# Reading an antibody interface on a DUF2383 protein, mutation by mutation

The target is a DUF2383 domain-containing protein from Chitinophaga: MQQGKTAAVLEDLIKINNDRIEGYEKAMKQAEDEDLKMLFGRMLEESRQYTEELNRLPGSQSDDGEKDTTMAGKIYRTWMDVKVSFGGADRHSILASCEFGEDAAQKSYRQALEQDLPEDVRTVVARQQAALKASHDKIRHLRDIEAVNK

The starting binder is an antibody Fv: VH: EVQLVESGGGLVQPGGSLRLSCAASGFDFSSDWMNWVRQAPGKGLEWVGEIVNKYGSYTTHYAESVKGRFTISRDDSKNSLYLQMNSLKTEDTAVYYCARVNLSLSPELFSVYPFDPWGQGTTVTVSS VL: DIVMTQTPLSLSVTPGQPASISCKSSQSLLGSFGKNKFNWVLQKPGQSPQRLIYEASKRSSGVPDRFSGSGSGTDFTLKISRVEAEDVGVYYCMQNRENTTFGQGTKLEIK

Computed backbone of the complex, before any changes:
């Protein structure tokens, strides 16, 4: 039971990281500025590293050989809403959409850490959450600077 | 030491093909964006094109003067950048340079360092 | 495409005297975090180009402090407070906001 619950939580975190990767890939294509494109590349690289780390954690598979899909309930918000917010290639609009998606990742990690996770799993997830918070703060700062410069 | 070394230049007839290479060392090549720039004899610098890293799906962009004839590629496992030049014209005669664009993250923000370093260049001559 | 226009295209200077080169872009080069995506590149005779200035005003490593860059948005200036013989070459302005374009170059010679 605890192993299946851990596997469901880790799968949800992998999904939110994959959504984050897709979101930044799209943001890179929309951005006109080279510096933003390069920053977005670093953001998606961060999530690729996290999916690899999560896949290596103990408990990433269920006890019955399949995921516990009932534990994988909707505990995250996808980056799909970022696409609806794009009105063009302006820096502020792209960054605002990215910041919205960063909030979803923070929510997913917070909800995962509310679960009863093994200590070694919790340690990795907490470290990833802290690093993602720093990335979130960079995106928010960029968005706020671009709002002033508009 | 960060280095870029171009090779593969030479004499070729109009309509011919040539492949240039740029060997990179001393930095994380896979994270950087790469560019080709050329300089015709007695002329200024002209951007040829760029290739982004794998996180941008290796997207390429080209100057209009070479679009459809030149192809930029990279092999991150060999730290190498390539320029495939087809349907060469006499106006393609130039010294060809490779150059990188590096992103550095600080604890608070980021900085982009374009075109440092440049390679030494390799000469392409398109002549009958 | 962002067009970069340099003036003058040629400059002949007595050693020890100042020099100034201007570059104007067809669009604002103000990028993320209020940083100008504008650079100065020097090509000395027989050498590859080398970046002198990035972000309009920051010297690359090893560049003497007699070189200074200024400007914002669309108008930029490179100043050399006292020209030396080793400063001979062609100076290019270069933007890196979107794609890359160069100015026509300014040839600096010593009288």

Binder residues are marked HC for heavy chain or LC for light chain, and unmarked residues belong to the target. Numbering runs sequentially along each chain, without an antibody scheme.

The site is mostly helical and centers on an acidic stretch, Glu32 through Asp35, where a loop runs into a helix. The light chain sits over this stretch and reaches toward Arg91 and Leu142. The heavy chain follows the helix from Glu34 to Arg48, with HC Trp33, HC Leu103 and HC Val112 gathered around Met38.

All structures here are modeled, so every effect on binding is a prediction rather than a measurement. Each mutant is made from, and compared with, the best design so far, called the template.

## LC F33N

In the model, LC F33N appears to compromise binding severely. LC Phe33, in CDR-L1, rests against Leu142, and with asparagine in its place no reliable pose emerges. A small polar amide is probably a poor substitute for an aromatic ring on this hydrophobic spot. The template keeps its phenylalanine.

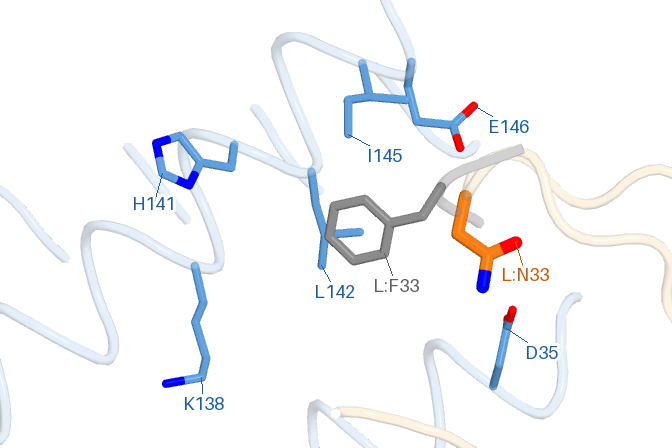
LC F33N, laid onto the template's pose, with the old side chain in gray, the new one in orange and target residues including Asp35, Leu142 and Ile145 in blue. Each close-up shows one of several predicted models, with close polar atoms joined by dashes; the text counts only contacts that most of the models share.

## LC E98N

The predicted effect of LC E98N on binding is strongly favorable. LC Glu98, in CDR-L3, holds a negative charge close to Glu32 and Asp33, which are also negative. The neutral asparagine only grazes Glu32 and Glu34, so the gain likely comes from relieving repulsion. This mutant becomes the template.

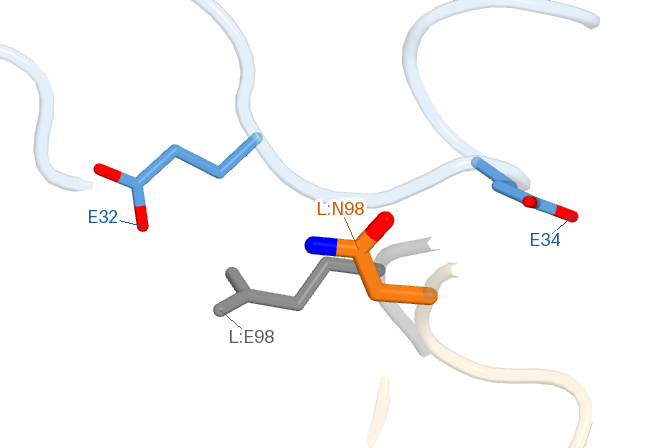
LC E98N beside Glu32 and Glu34.

## LC G34D

For the LC G34D mutant, binding is expected to deteriorate. LC Gly34 lies at the fringe of the interface, just brushing Ile145 and Asn149. Aspartate adds a hydrogen bond to Asn149, and the heavy chain picks up others to Glu45 and Lys138.

However, CDR-L1 loses its backbone hydrogen bonds from LC Leu30 to Arg91 and from LC Ser32 to Asp35, while HC Asp28 comes near the like-charged Glu45. Glycine may allow a loop shape that is worth more than the new bonds, and it stays.

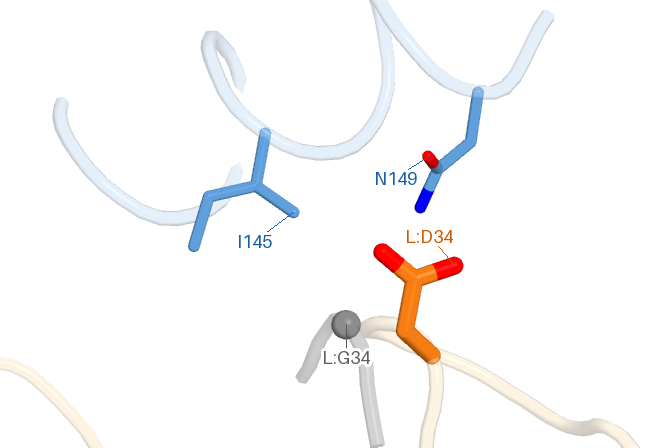
LC G34D with Ile145 and Asn149.

## HC S106A

By the calculation, HC S106A appears to be neutral. HC Ser106, in CDR-H3, makes a backbone hydrogen bond to Lys138, whereas alanine has no lasting contact with the target. That bond seems to contribute little. The template is unchanged.

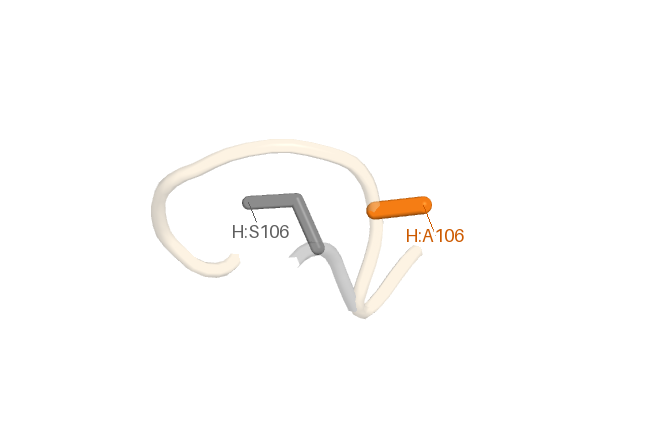
HC S106A, with no target residue near enough to be drawn.

## LC S32H

LC S32H has a favorable predicted effect on binding. LC Ser32 hydrogen-bonds to Asp33 and Asp35 and touches Leu36. Histidine gives up those side-chain bonds but keeps the backbone bond to Asp35. It also reaches farther, lying against Asp35, Leu36, Leu142 and Glu146 and hydrogen-bonding to Glu146.

The pose shifts as well. HC Glu50 trades its proximity to Glu34 for a salt bridge with Lys37, and CDR-H2 gains hydrogen bonds to Glu25 and Arg48, though some heavy-chain packing against Glu34 and Gly41 is lost. The benefit may therefore come from both the ring and the resettled interface. This mutant is the new template.

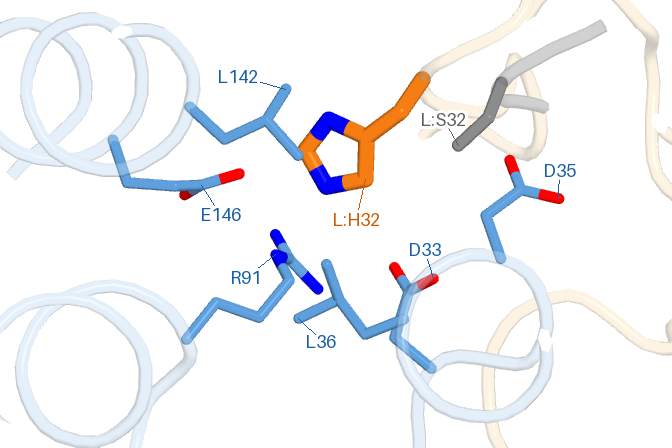
LC S32H among Asp35, Leu36, Leu142 and Glu146, with the old binder laid onto the new pose.

## LC N96Y

With LC N96Y, modeled binding stays about the same. LC Asn96 both touches Glu34 and hydrogen-bonds to it, while tyrosine keeps only the packing. Elsewhere, HC Pro107 gains a backbone hydrogen bond to Arg42. The bond to Glu34 looks dispensable, or at least replaceable, but the mutation is not carried forward.

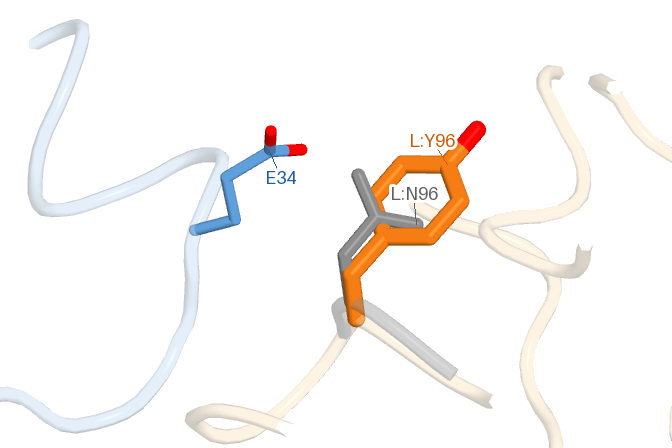
LC N96Y next to Glu34.

## HC E50D

HC E50D appears to weaken predicted binding sharply. In the template, HC Glu50 forms the salt bridge with Lys37, and the aspartate mutant cannot be placed on the target with confidence. Aspartate has the same charge but is one methylene shorter, which suggests that reach matters here. Glutamate stays.

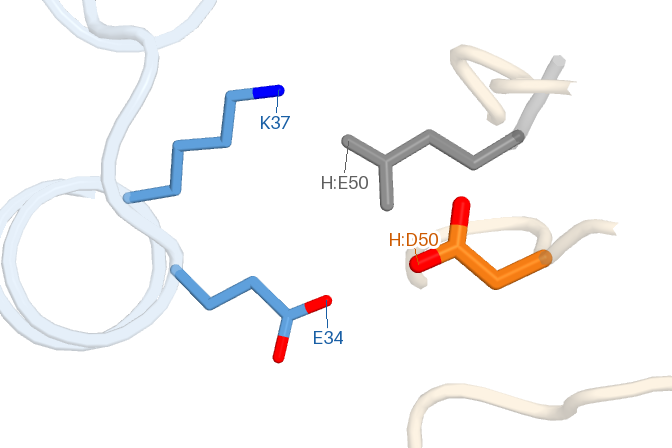
HC E50D with Glu34 and Lys37.

## LC N96H

The computed effect of LC N96H is strongly unfavorable. Asparagine's hydrogen bond and packing with Glu34 give way to a complex with no trustworthy pose. Neither added bulk nor a lost hydrogen bond is a sufficient reason, since tyrosine brings both and is tolerated. The contacts leave this result unexplained, and the template keeps LC Asn96.

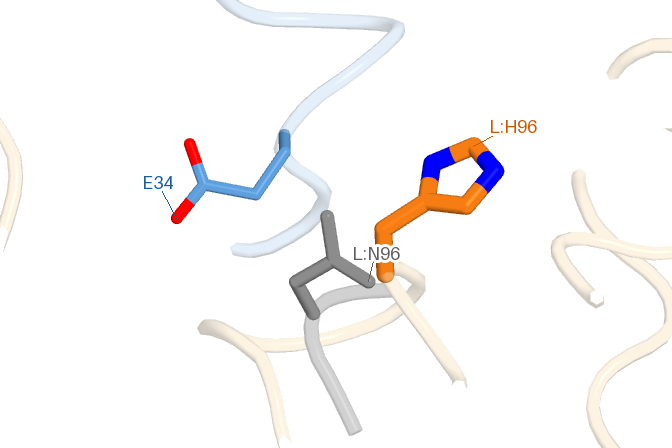
LC N96H next to Glu34.

## HC G56Q

For HC G56Q, binding is predicted to fall steeply. HC Gly56, in CDR-H2, sits just within reach of Met28, Gly41 and Leu44, and the glutamine mutant has no well-defined pose. There may be no room for a long side chain so close to the helices. The mutation is dropped.

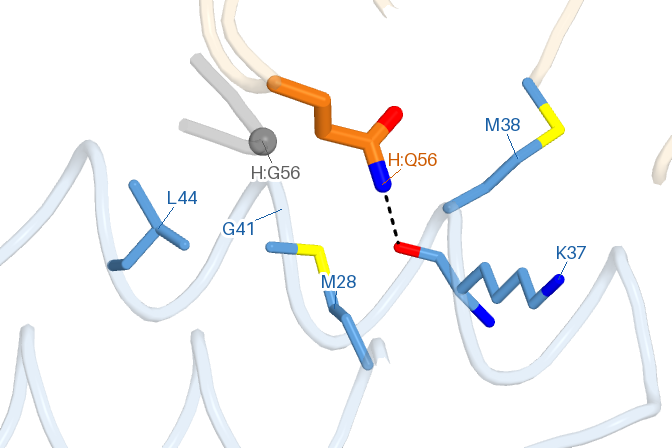
HC G56Q facing Met28, Lys37, Met38, Gly41 and Leu44.

## HC G56T

In the model, HC G56T appears to damage binding badly. Glycine's light contact with Met28, Gly41 and Leu44 is again replaced by an uncertain pose. Since a short, branched side chain fails as a long one does, the position probably depends on glycine's small size or its backbone freedom. The template keeps it.

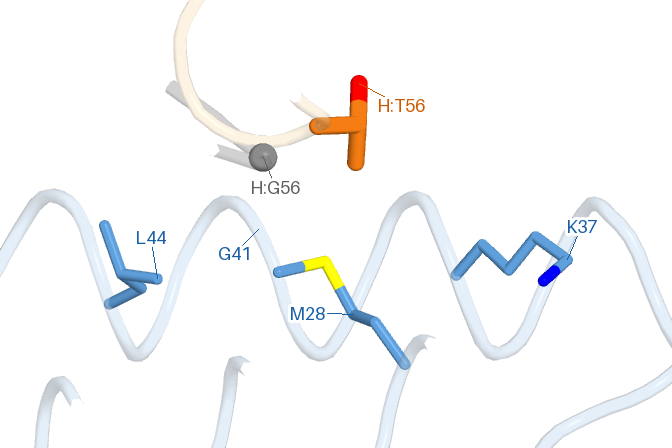
HC G56T facing Met28, Lys37, Gly41 and Leu44.

## LC R97Y

The predicted effect of LC R97Y is very unfavorable. LC Arg97 forms a salt bridge with Asp33, although it also sits near the positive Arg91. Tyrosine keeps the main-chain hydrogen bond with Glu34 and leans on Asp33, but cannot pair with its charge.

Nearby, LC His32 gains a hydrogen bond to Asp33 but stops packing against Leu142 and Glu146, and LC Asn99 loses its packing with Glu32. Both the missing salt bridge and these rearrangements plausibly contribute. Arginine stays.

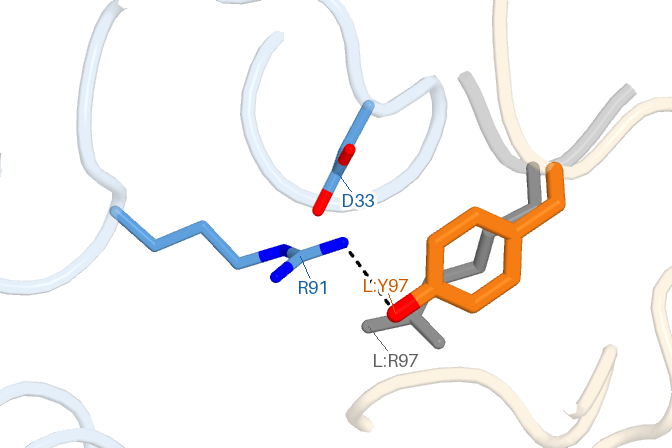
LC R97Y with Asp33 and Arg91.

## HC Y55Q

For the HC Y55Q mutant, binding is expected to improve. HC Tyr55 lies against Glu45 and makes a backbone hydrogen bond to Arg48. Glutamine keeps both and adds contact with Gly41, while the framework residue HC Thr60 gains hydrogen bonds to Lys29. The slimmer, more flexible side chain may let CDR-H2 and the adjoining strand settle more closely. This mutant becomes the template.

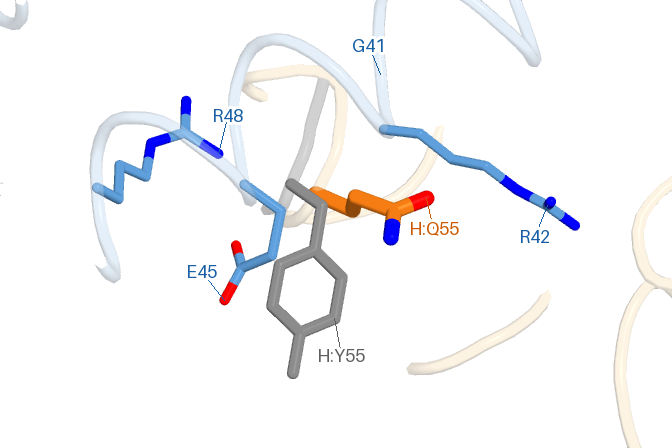
HC Y55Q alongside Gly41, Arg42, Glu45 and Arg48.

## LC H32Y

By the calculation, LC H32Y appears to make little difference to binding. Like histidine, tyrosine touches Leu36, Leu142 and Glu146, hydrogen-bonds to Glu146 and keeps the backbone bond to Asp35. It exchanges packing against Asp35 for Asp33 and Arg91 and adds a hydrogen bond to Arg91, with no clear benefit. What the two rings share seems to matter most. The template retains LC His32.

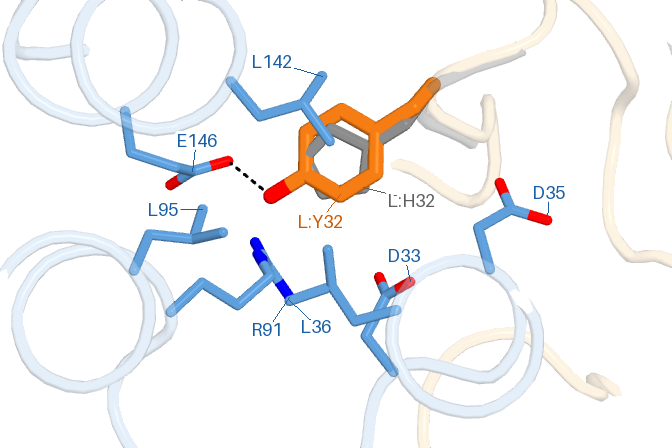
LC H32Y among Asp33, Asp35, Leu36, Arg91, Leu142 and Glu146.

## LC R97L

LC R97L has an unfavorable computed effect on binding. Leucine preserves the main-chain hydrogen bond with Glu34 but loses the salt bridge to Asp33. The bonds from HC Thr60 to Lys29 also disappear, as does the packing of LC Lys37 against Glu34. Together with the tyrosine result, this suggests that pairing with Asp33 outweighs any repulsion from Arg91. LC Arg97 is kept.

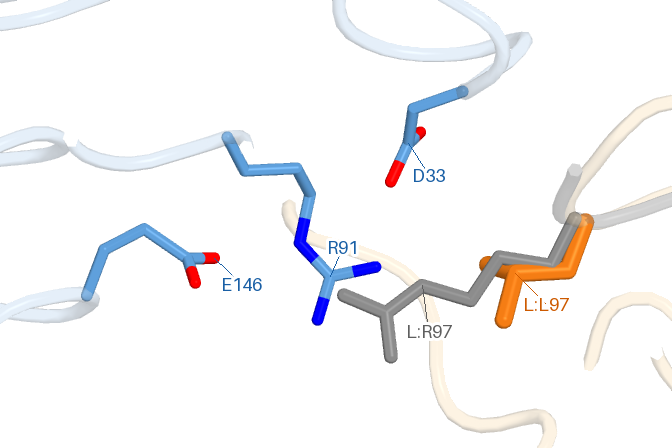
LC R97L with Asp33, Arg91 and Glu146.

## HC V112I

With HC V112I, predicted binding is essentially unchanged. Valine and isoleucine at this CDR-H3 position both rest against Glu34 and Met38. The light chain gains some packing with Glu34 and Asp35, while HC Leu103 loses its contact with Met38. The extra carbon seems to be accommodated without net gain, so valine stays.

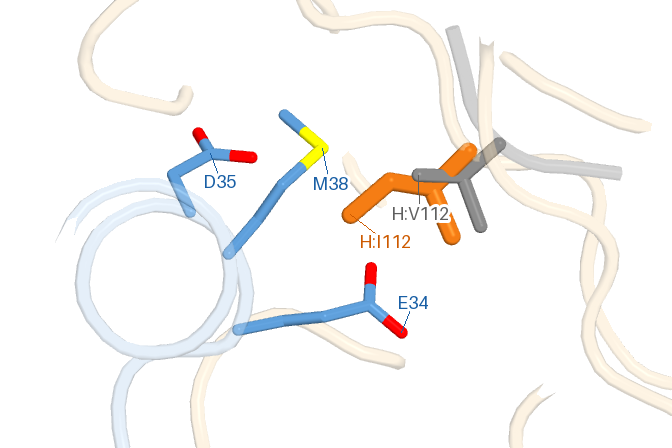
HC V112I with Glu34, Asp35 and Met38.

## The resulting design

The best design in the series carries LC E98N, LC S32H and HC Y55Q. It is predicted to bind far better than the starting antibody, and its interface is modeled with confidence.

Its sequence is: VH: EVQLVESGGGLVQPGGSLRLSCAASGFDFSSDWMNWVRQAPGKGLEWVGEIVNKQGSYTTHYAESVKGRFTISRDDSKNSLYLQMNSLKTEDTAVYYCARVNLSLSPELFSVYPFDPWGQGTTVTVSS VL: DIVMTQTPLSLSVTPGQPASISCKSSQSLLGHFGKNKFNWVLQKPGQSPQRLIYEASKRSSGVPDRFSGSGSGTDFTLKISRVEAEDVGVYYCMQNRNNTTFGQGTKLEIK

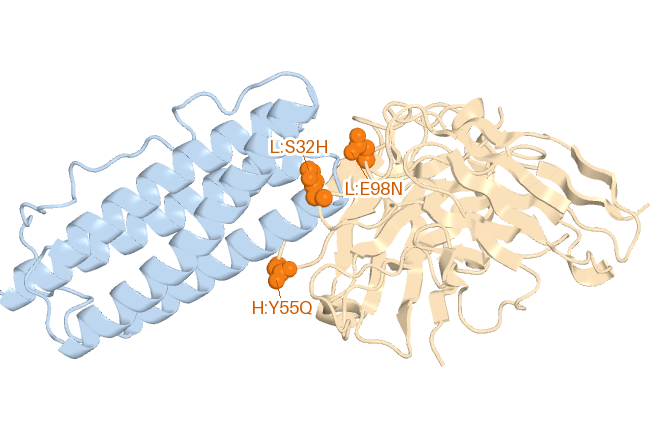
The whole final complex, with the target in pale blue, the binder in pale orange and the side chains that differ from the start as orange spheres.

## What this target wants from a binder

The predictions favor a light chain that complements the acidic stretch from Glu32 to Asp35. LC Arg97 pairs with Asp33, LC Lys37 pairs with Glu34 and Asp35, and LC position 98 does much better with a neutral amide than with an acid. In CDR-L1, they favor a ring that can hydrogen-bond at LC position 32, either histidine or tyrosine, spanning Leu36, Leu142 and Glu146. Next to it, LC Phe33 and LC Gly34 are worth keeping.

On the heavy chain, the models favor the full reach of HC Glu50 toward Lys37, glutamine over tyrosine at HC position 55, and glycine at HC position 56. HC Trp33, HC Leu103, HC Phe110 and HC Val112 form a hydrophobic cover over Met38, with isoleucine an acceptable stand-in for the valine.

The changes to avoid, by these predictions, are negative charge beside Glu32 and Asp33, uncharged replacements for LC Arg97, a shorter acid at HC position 50, a side chain at HC position 56 and histidine at LC position 96. An added hydrogen bond is no guarantee of better predicted binding, so judge each mutation by what happens across the whole interface.